The target was lipoprotein NlpD from Limimaricola cinnabarinus.

Target sequence: MKAAAAGTVAAITTNTEGIQIVVIRHPDELLTVYTHVVDLAVERGASVSKGQTIGKVKAGSPSLLHFEVRKGMESQDPTNYLP

Starting nanobody, numbered sequentially along its chain: QVQLQESGGGLVAAGGSLRLSCAASGNDSEPVYMGWYRQAPGKERELVASIISDGYIKYADSVKGRFTISRDNAKNTVYLAMASLKPEDTAVYYCAALVFFFPPYDPDGVEAEIYWGQGTQVTVSS

In silico complex, binder last:
């Protein structure tokens, strides 16, 4: 699991099984949301570079289920923001 | 599930100040995005100010320099300090929060939910 762009880790939520949701803030009011994350490699408040490892993807999950793009509160098509 | 409680609205003379508060409660994770929207009679709801859990802030152009948003992440509370109030600021002000959580049908996945407060009236008299 790698960061889609440079940004700041805004939030991390963990369930009882150690699976994480990671939210990264980018310029222009964008948030990227990464789910099915295990073995977290970043902390809340950390700066990340594009392609920086956030953690590992839980086995068996499709890549599109691993992140979501938001602009403010509005959900966005994540394919518009992939390299 | 998140519940939002606004406070601090009221009647104030033009040029005056008010401070709104919105506390988020529930058993969910910290809201990532919190903000204030307003709706005047006969108008569409509009963003006033927003703050992300890392401290990033956005203001509507109409309130820049007059309003200040802040957030206490430990209390999941957002504040709106309103100064130099004008009659056109008269509206119902709503708190909103965006939360990401683990859905029951996919407990290692993610779902997003937007929560709204009931609103607090701000009236600015000329």
């Amino acid at each position: 699991m790698k960061a889609a762009a440079a940004g700041t880790v805004a939030a991390i939520t963990t369930n009882t099984e150690g699976i994480q949701i990671v939210v990264i803030r980018h310029p222009d009011e964008l948030l990227t949301v990464y789910t099915h994350v295990v073995d977290l490699a970043v902390e809340r408040g950390a700066s990340v570079s594009k392609g920086q490892t956030i953690g590992k993807v839980k086995a068996g999950s499709p890549s599109l289920l691993h992140f979501e793009v938001r602009k403010g509160m509005e959900s966005q098509d994540p394919t518009n923001y992939l390299p | 599930q998140v519940q939002l409680q606004e406070s601090g609205g009221g009647l104030v003379a033009a040029g005056g100040s008010l401070r709104l508060s919105c506390a988020a409660s529930g058993n969910d994770s910290e809201p990532v995005y919190m903000g204030w929207y307003r709706q005047a009679p006969g108008k569409e709801r509009e963003l006033v100010a927003s703050i992300i859990s890392d401290g990033y802030i956005k203001y509507a152009d109409s309130v820049k320099g007059r309003f200040t948003i802040s957030r206490d992440n430990a209390k999941n509370t957002v504040y709106l300090a309103m100064a130099s109030l004008k009659p056109e600021d008269t509206a119902v002000y709503y708190c909103a929060a965006l939360v990401f959580f683990f859905p029951p049908y996919d407990p290692d996945g993610v779902e997003a939910e937007i929560y709204w407060g009931q609103g607090t009236q701000v009236t600015v008299s000329s």

All structures and effects reported here were computed, and none was measured.

The first mutant carried A112V in CDR3, and its predicted grip on the target was looser than before. Binder Ala112 had only grazed target Glu68 and Arg70, whereas valine packed against Arg70. The added contact brought no benefit, possibly because a branched side chain crowded this spot.

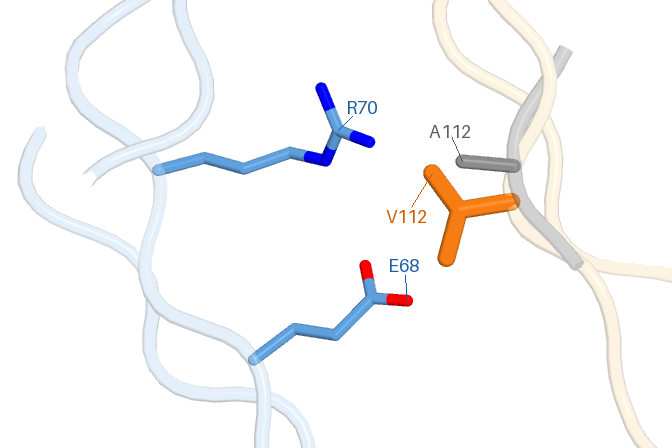
A112V near target Glu68 and Arg70, with the old side chain gray, the new one orange and target residues blue. Dashes in these pictures mark polar contacts in a single prediction; the text goes by what most predictions agree on, which may be fewer bonds.

With F102Q and V110H, both in CDR3, predicted binding stayed put. Binder Phe102 had lain across target Thr13 to Asn15 and Ile19 to Ile21; glutamine kept Asn15 and hydrogen-bonded to Thr16. His110 retained target Ile21 but lost Thr35. New polar bonds may have offset the lost packing.

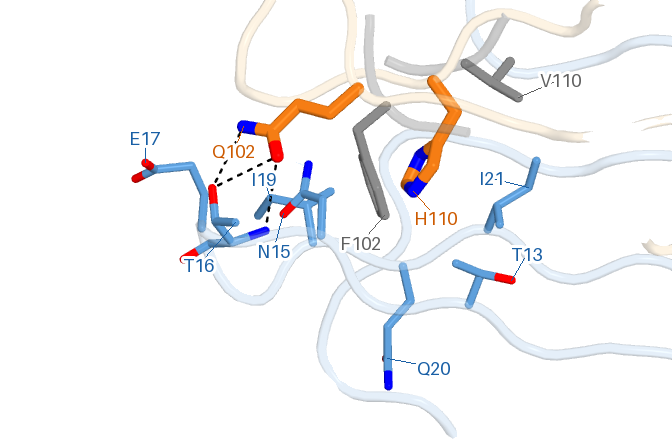
F102Q and V110H with target Asn15, Thr16 and Ile21.

The computed verdict on Y33L in CDR1 with I52A in CDR2 was essentially unchanged binding. Leu33 kept target Met73 but gave up Gly72, and Ala52 hardly reached target Arg25, against which isoleucine had packed. Gains elsewhere, including a hydrogen bond from framework Tyr37 to the target's Met73 backbone, may have compensated.

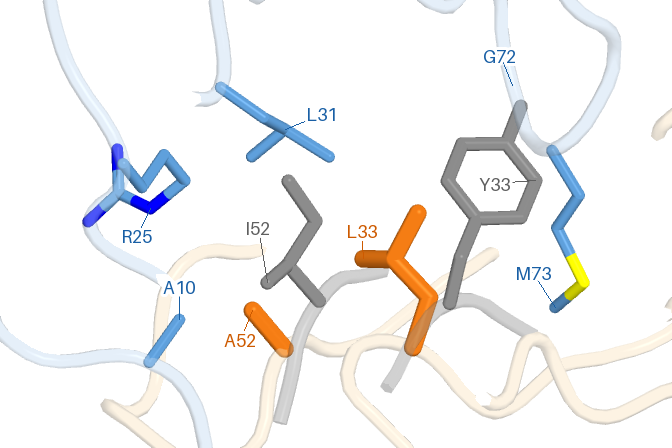
Y33L and I52A with target Arg25, Gly72 and Met73.

The mutant combining S29V in CDR1 and Y56A in CDR2 had a looser predicted grip. Valine lost the hydrogen bond and packing that Ser29 had made with target Thr13. Ala56 still met target Arg25 but no longer Glu29. Either mutation could have been responsible.

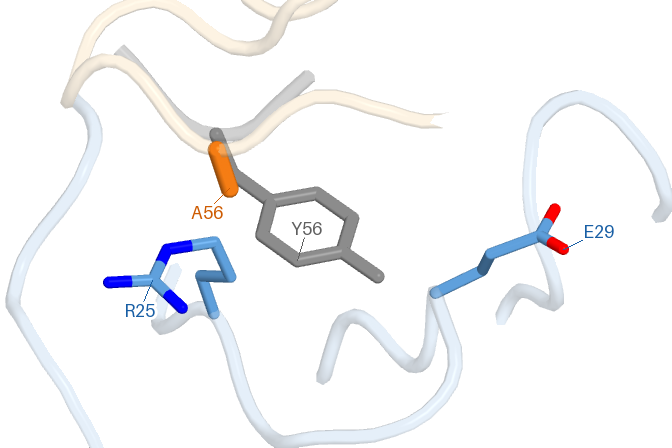
Y56A with target Arg25 and Glu29.

Under F102Y, modelled binding held steady. The ring stayed on target Asn15 and Ile19 to Ile21, and the tyrosine hydrogen-bonded to the backbone of Gln20 and His36. It left Thr13 and Thr14, however, and binder Pro107 lost its backbone bond to target Asn15, suggesting an even exchange.

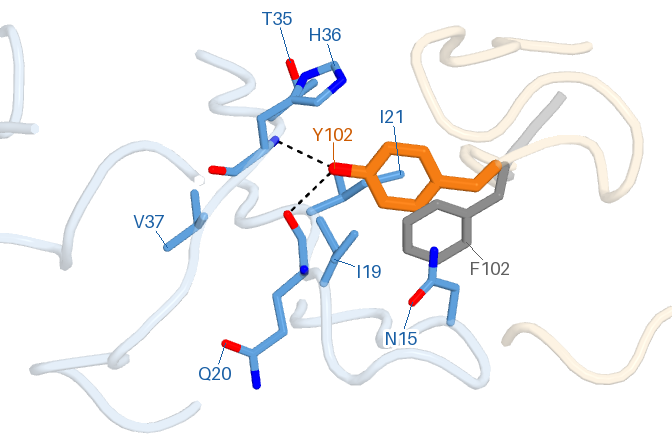
F102Y with target Asn15, Ile19, Gln20, Ile21 and His36.

For L98V with A112V, both in CDR3, the prediction was reduced binding. Leu98 had packed against target Arg70 and Met73, but the mutant could not be placed reliably, so its contacts were unknown. Because A112V had been unfavorable alone, the loss could not be assigned to the shorter residue 98.

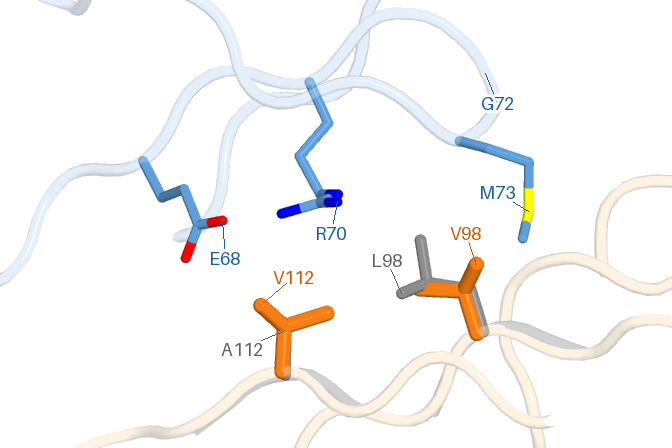
L98V and A112V with target Glu68, Arg70 and Met73.

The modelled grip of the mutant with Y56F and the CDR3 mutation F100W was no tighter or looser than before. Phe56 kept target Arg25 and lost Glu29. Trp100 preserved the phenylalanine's contacts with target Val23, Val33 and Arg70, added Ile21 and hydrogen-bonded to Glu68. The site evidently accommodated a larger ring, although the pair yielded no net gain.

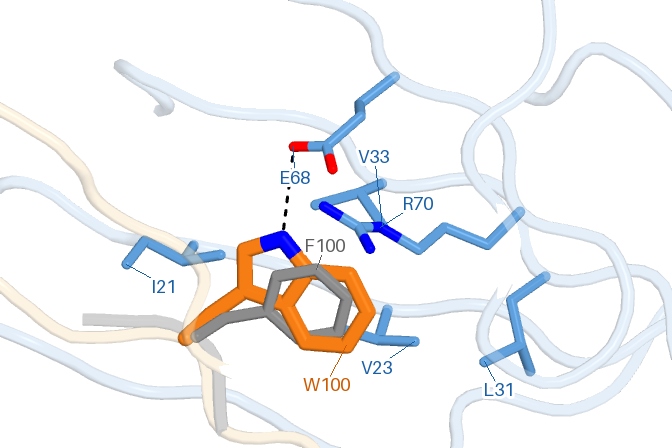
F100W with target Ile21, Val23, Val33, Glu68 and Arg70.

Predicted binding stayed about level with S29G and the CDR3 mutation D108P. Glycine lost target Thr13. Proline only brushed target His36, giving up Asp108's salt bridge to target Lys58, packing on Ile19 and backbone bonds to Thr35 and His36. These contacts appeared dispensable, though a new bond from binder Ser50 to target Glu29 may have masked a cost.

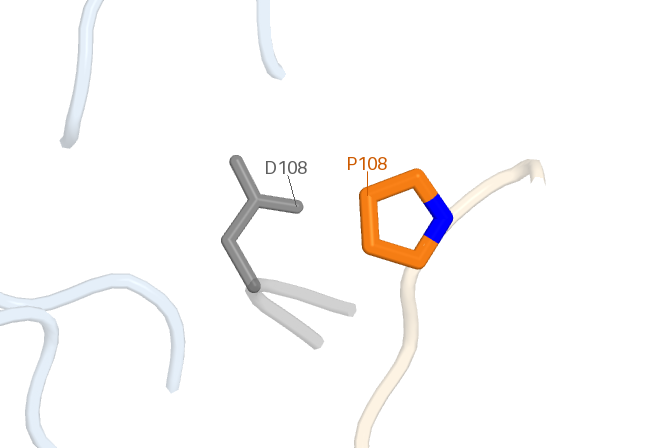
D108P, with the old binder laid onto the new pose and no target residue near enough to be drawn.

The computed result for P107Y in CDR3 was unchanged binding. The backbone hydrogen bond from Pro107 to target Asn15 disappeared, and tyrosine found no stable partner. This position seemed to contribute little.

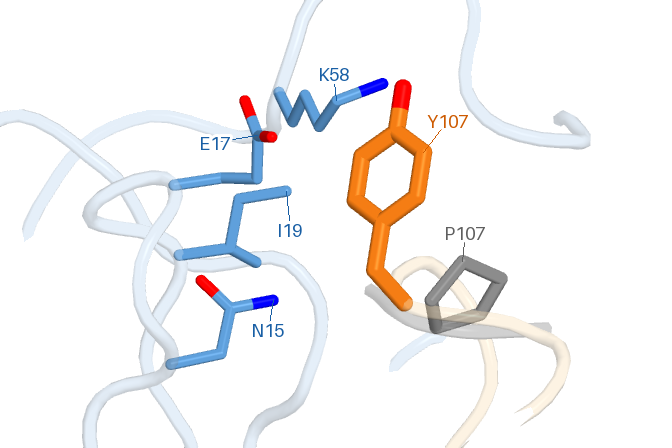
P107Y with target Asn15, Glu17 and Ile19.

The mutant carrying Y56T and L98E had a far looser predicted grip, and no trustworthy pose emerged. Tyr56 had rested on target Arg25 and Glu29, and Leu98 on Arg70 and Met73. Placing a charge against the methionine was plausibly costly, but the effect of losing the ring at position 56 could not be separated.

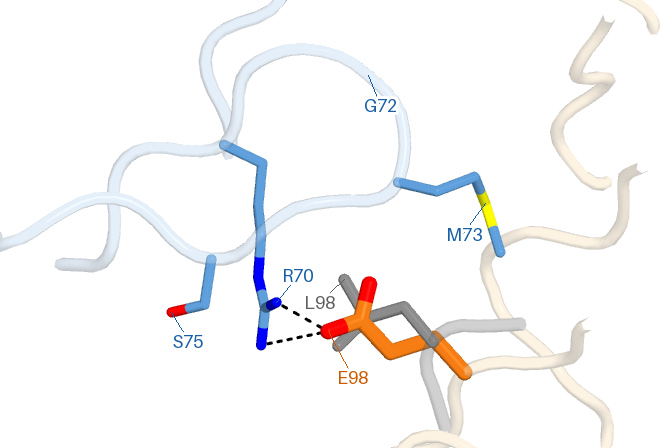
L98E with target Arg70 and Met73.

With V32L in CDR1, computed binding went down. Leucine packed on target Val23 as valine had, but binder Phe100 lost that residue, and binder Asp54 and Tyr56 lost packing on target Arg25 and Glu29, respectively. The longer side chain probably displaced its neighbors.

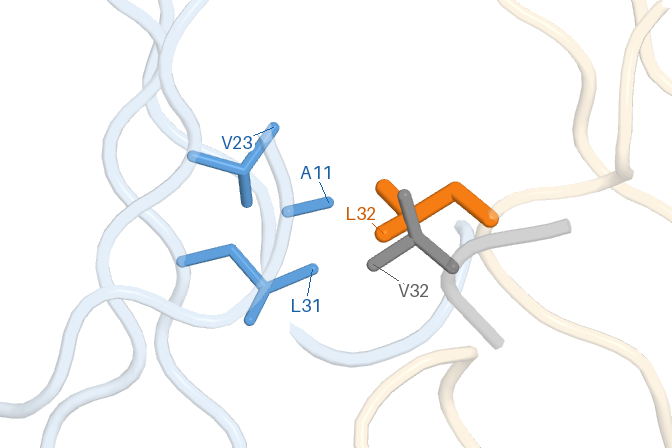
V32L with target Ala11, Val23 and Leu31.

The verdict on S53Q with K58R, both in CDR2, was improved predicted binding. Ser53 had hydrogen-bonded to the backbone of target Ala10; glutamine instead bonded to the Ile12 backbone and Arg44, and packed on Ala11 and Arg44. Binder Arg58 kept the salt bridge to target Glu29 and added packing on Lys71, while binder Val32 moved from target Val23 to Ala11. The longer reach of both polar side chains may have helped, though neither was tested alone. This mutant replaced the starting sequence as the best design so far.

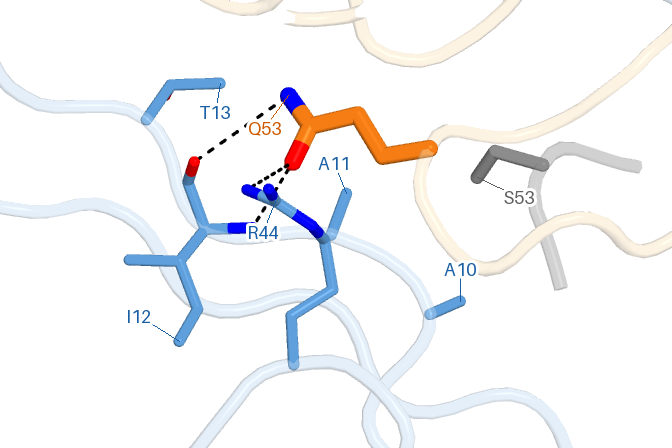
S53Q with target Ala10, Ala11, Ile12 and Arg44.

On that background, the F100Y mutant's predicted grip was tighter than before, and the mutation was kept. The ring still packed on target Ile21, Val23, Val33 and Glu68, and the new hydroxyl hydrogen-bonded to Glu68. Tyrosine appeared to suit a hydrophobic patch with an acidic rim. Tryptophan had also bonded to Glu68 without a gain, but it was bulkier and was tested in a different background.

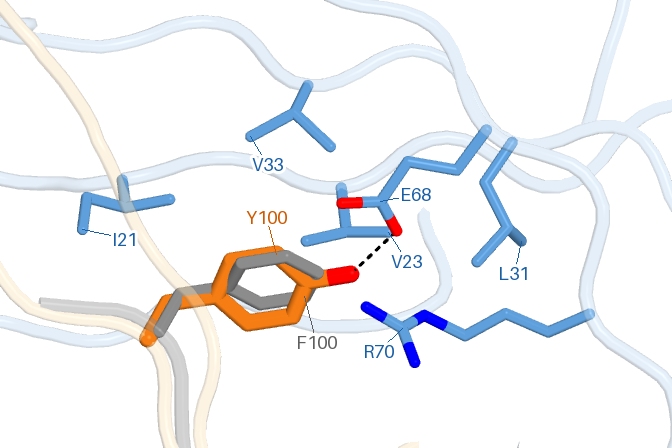
F100Y with target Ile21, Val23, Val33 and Glu68.

When F102W and V110S were added to the best design so far, predicted binding fell sharply and the pose shifted. Trp102 kept target Ile19 and Ile21 and gained Asn15, but lost Thr35 and His36. Val110 had packed on target Thr35 and His66, whereas serine made only glancing contacts. An oversized ring, lost nonpolar packing or both may have unseated CDR3.

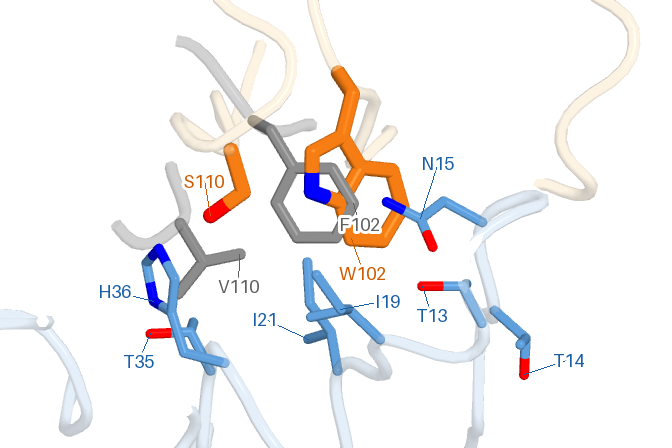
F102W and V110S with target Asn15, Ile19, Ile21, Thr35 and His36, the old binder laid onto the new pose.

The modelled outcome of S29N with V32I was reduced binding. Asn29 only skimmed target Thr13, much as serine had skimmed Thr14 and Asn15. Ile32 added target Val23 to Ala11, but binder Tyr33 lost target Leu31 and Arg70. As with V32L, extra bulk at position 32 may have disturbed nearby packing, although this mutant did not isolate it.

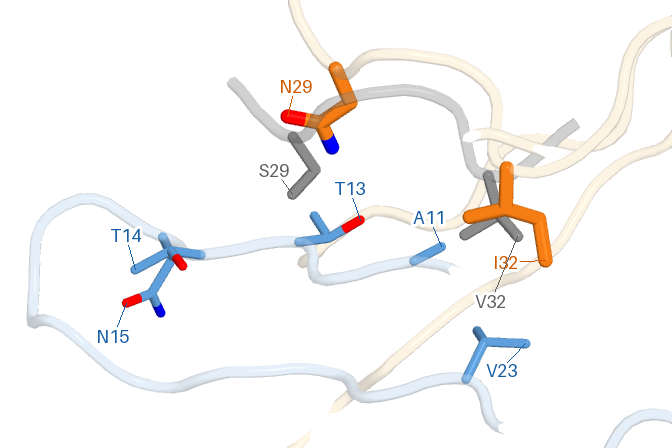
S29N and V32I with target Ala11, Thr13 and Val23.

The mutant with S29R and the CDR2 mutation I57T had a tighter predicted grip, and both mutations were retained. Where serine had made little contact, Arg29 lay along target Thr13, Thr14, Asn15 and Ile21, hydrogen-bonding to the Thr13 side chain and the backbone of Thr13 and Ile19. Residue 57 had no lasting target contact before or after. The contacts pointed to arginine's length and hydrogen-bond donors, but a contribution from I57T was not excluded.

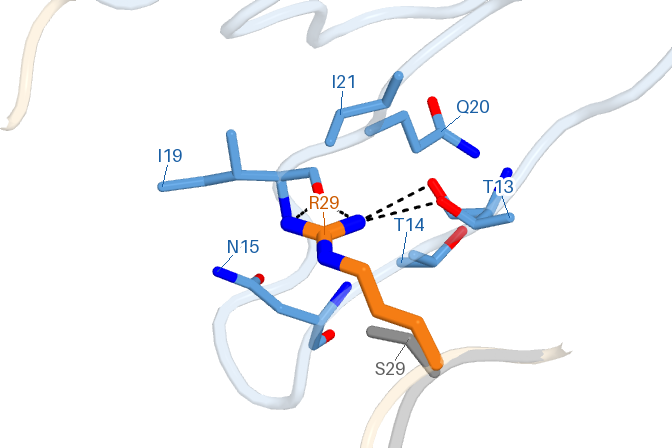
S29R with target Thr13, Thr14, Asn15, Ile19 and Ile21.

With I114V in CDR3, predicted binding went down. Valine still packed on target Met73, as isoleucine had, but binder Tyr37 lost its contact with that residue. Removing one carbon may have loosened the cluster around the methionine.

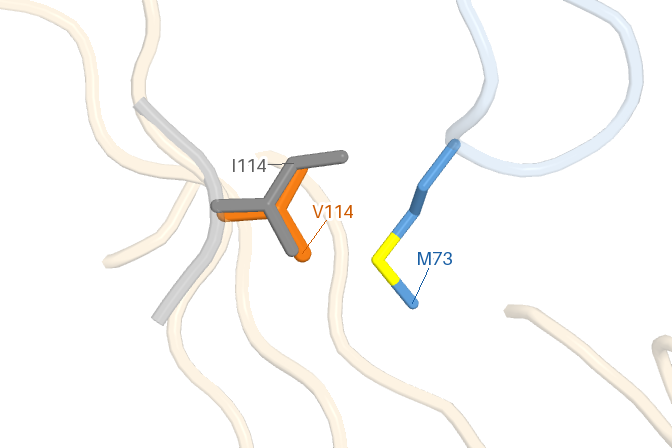
I114V with target Met73.

The best design overall carried S29R, S53Q, I57T, K58R and F100Y. It was predicted to bind far better than the starting nanobody, with a confidently modelled interface.

Final sequence: QVQLQESGGGLVAAGGSLRLSCAASGNDREPVYMGWYRQAPGKERELVASIIQDGYTRYADSVKGRFTISRDNAKNTVYLAMASLKPEDTAVYYCAALVYFFPPYDPDGVEAEIYWGQGTQVTVSS

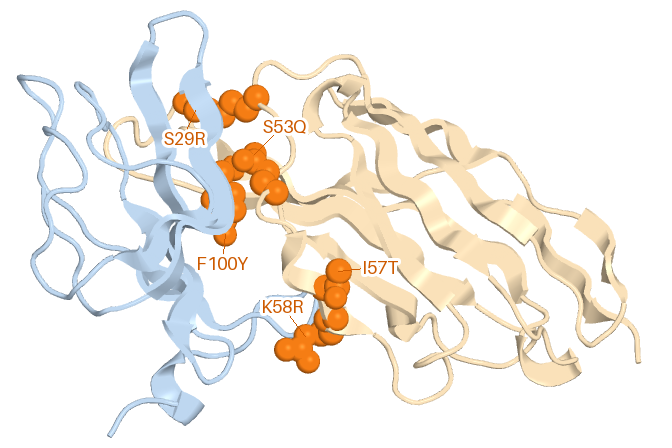
The final complex, with the target pale blue, the binder pale orange and side chains that differ from the start as orange spheres.

Overall, the predictions favored a binder that covered two nonpolar sites. Target Met73 was enclosed by binder Tyr33, Tyr37, Ala96, Leu98 and Ile114. The patch at target Ile21, Val23 and Val33 was best served by Tyr100, which also hydrogen-bonded to Glu68, with binder Phe102 and Val110 packing nearby. At the edges, the favored designs had long polar side chains: Arg29 along target Thr13 to Asn15, Gln53 at target Ile12 and Arg44, and Arg58 opposite target Glu29. Binder Asp54 supplied a salt bridge to target Arg25.

The predictions argued against enlarging binder Val32 or Ala112 and against shortening Ile114. Mutants that replaced Leu98, substituted a small residue for Tyr56, or paired Trp102 with Ser110 also fared worse, although only combinations were tested. Positions 107 and 108 appeared tolerant in the starting design, and additional contacts alone did not ensure stronger predicted binding.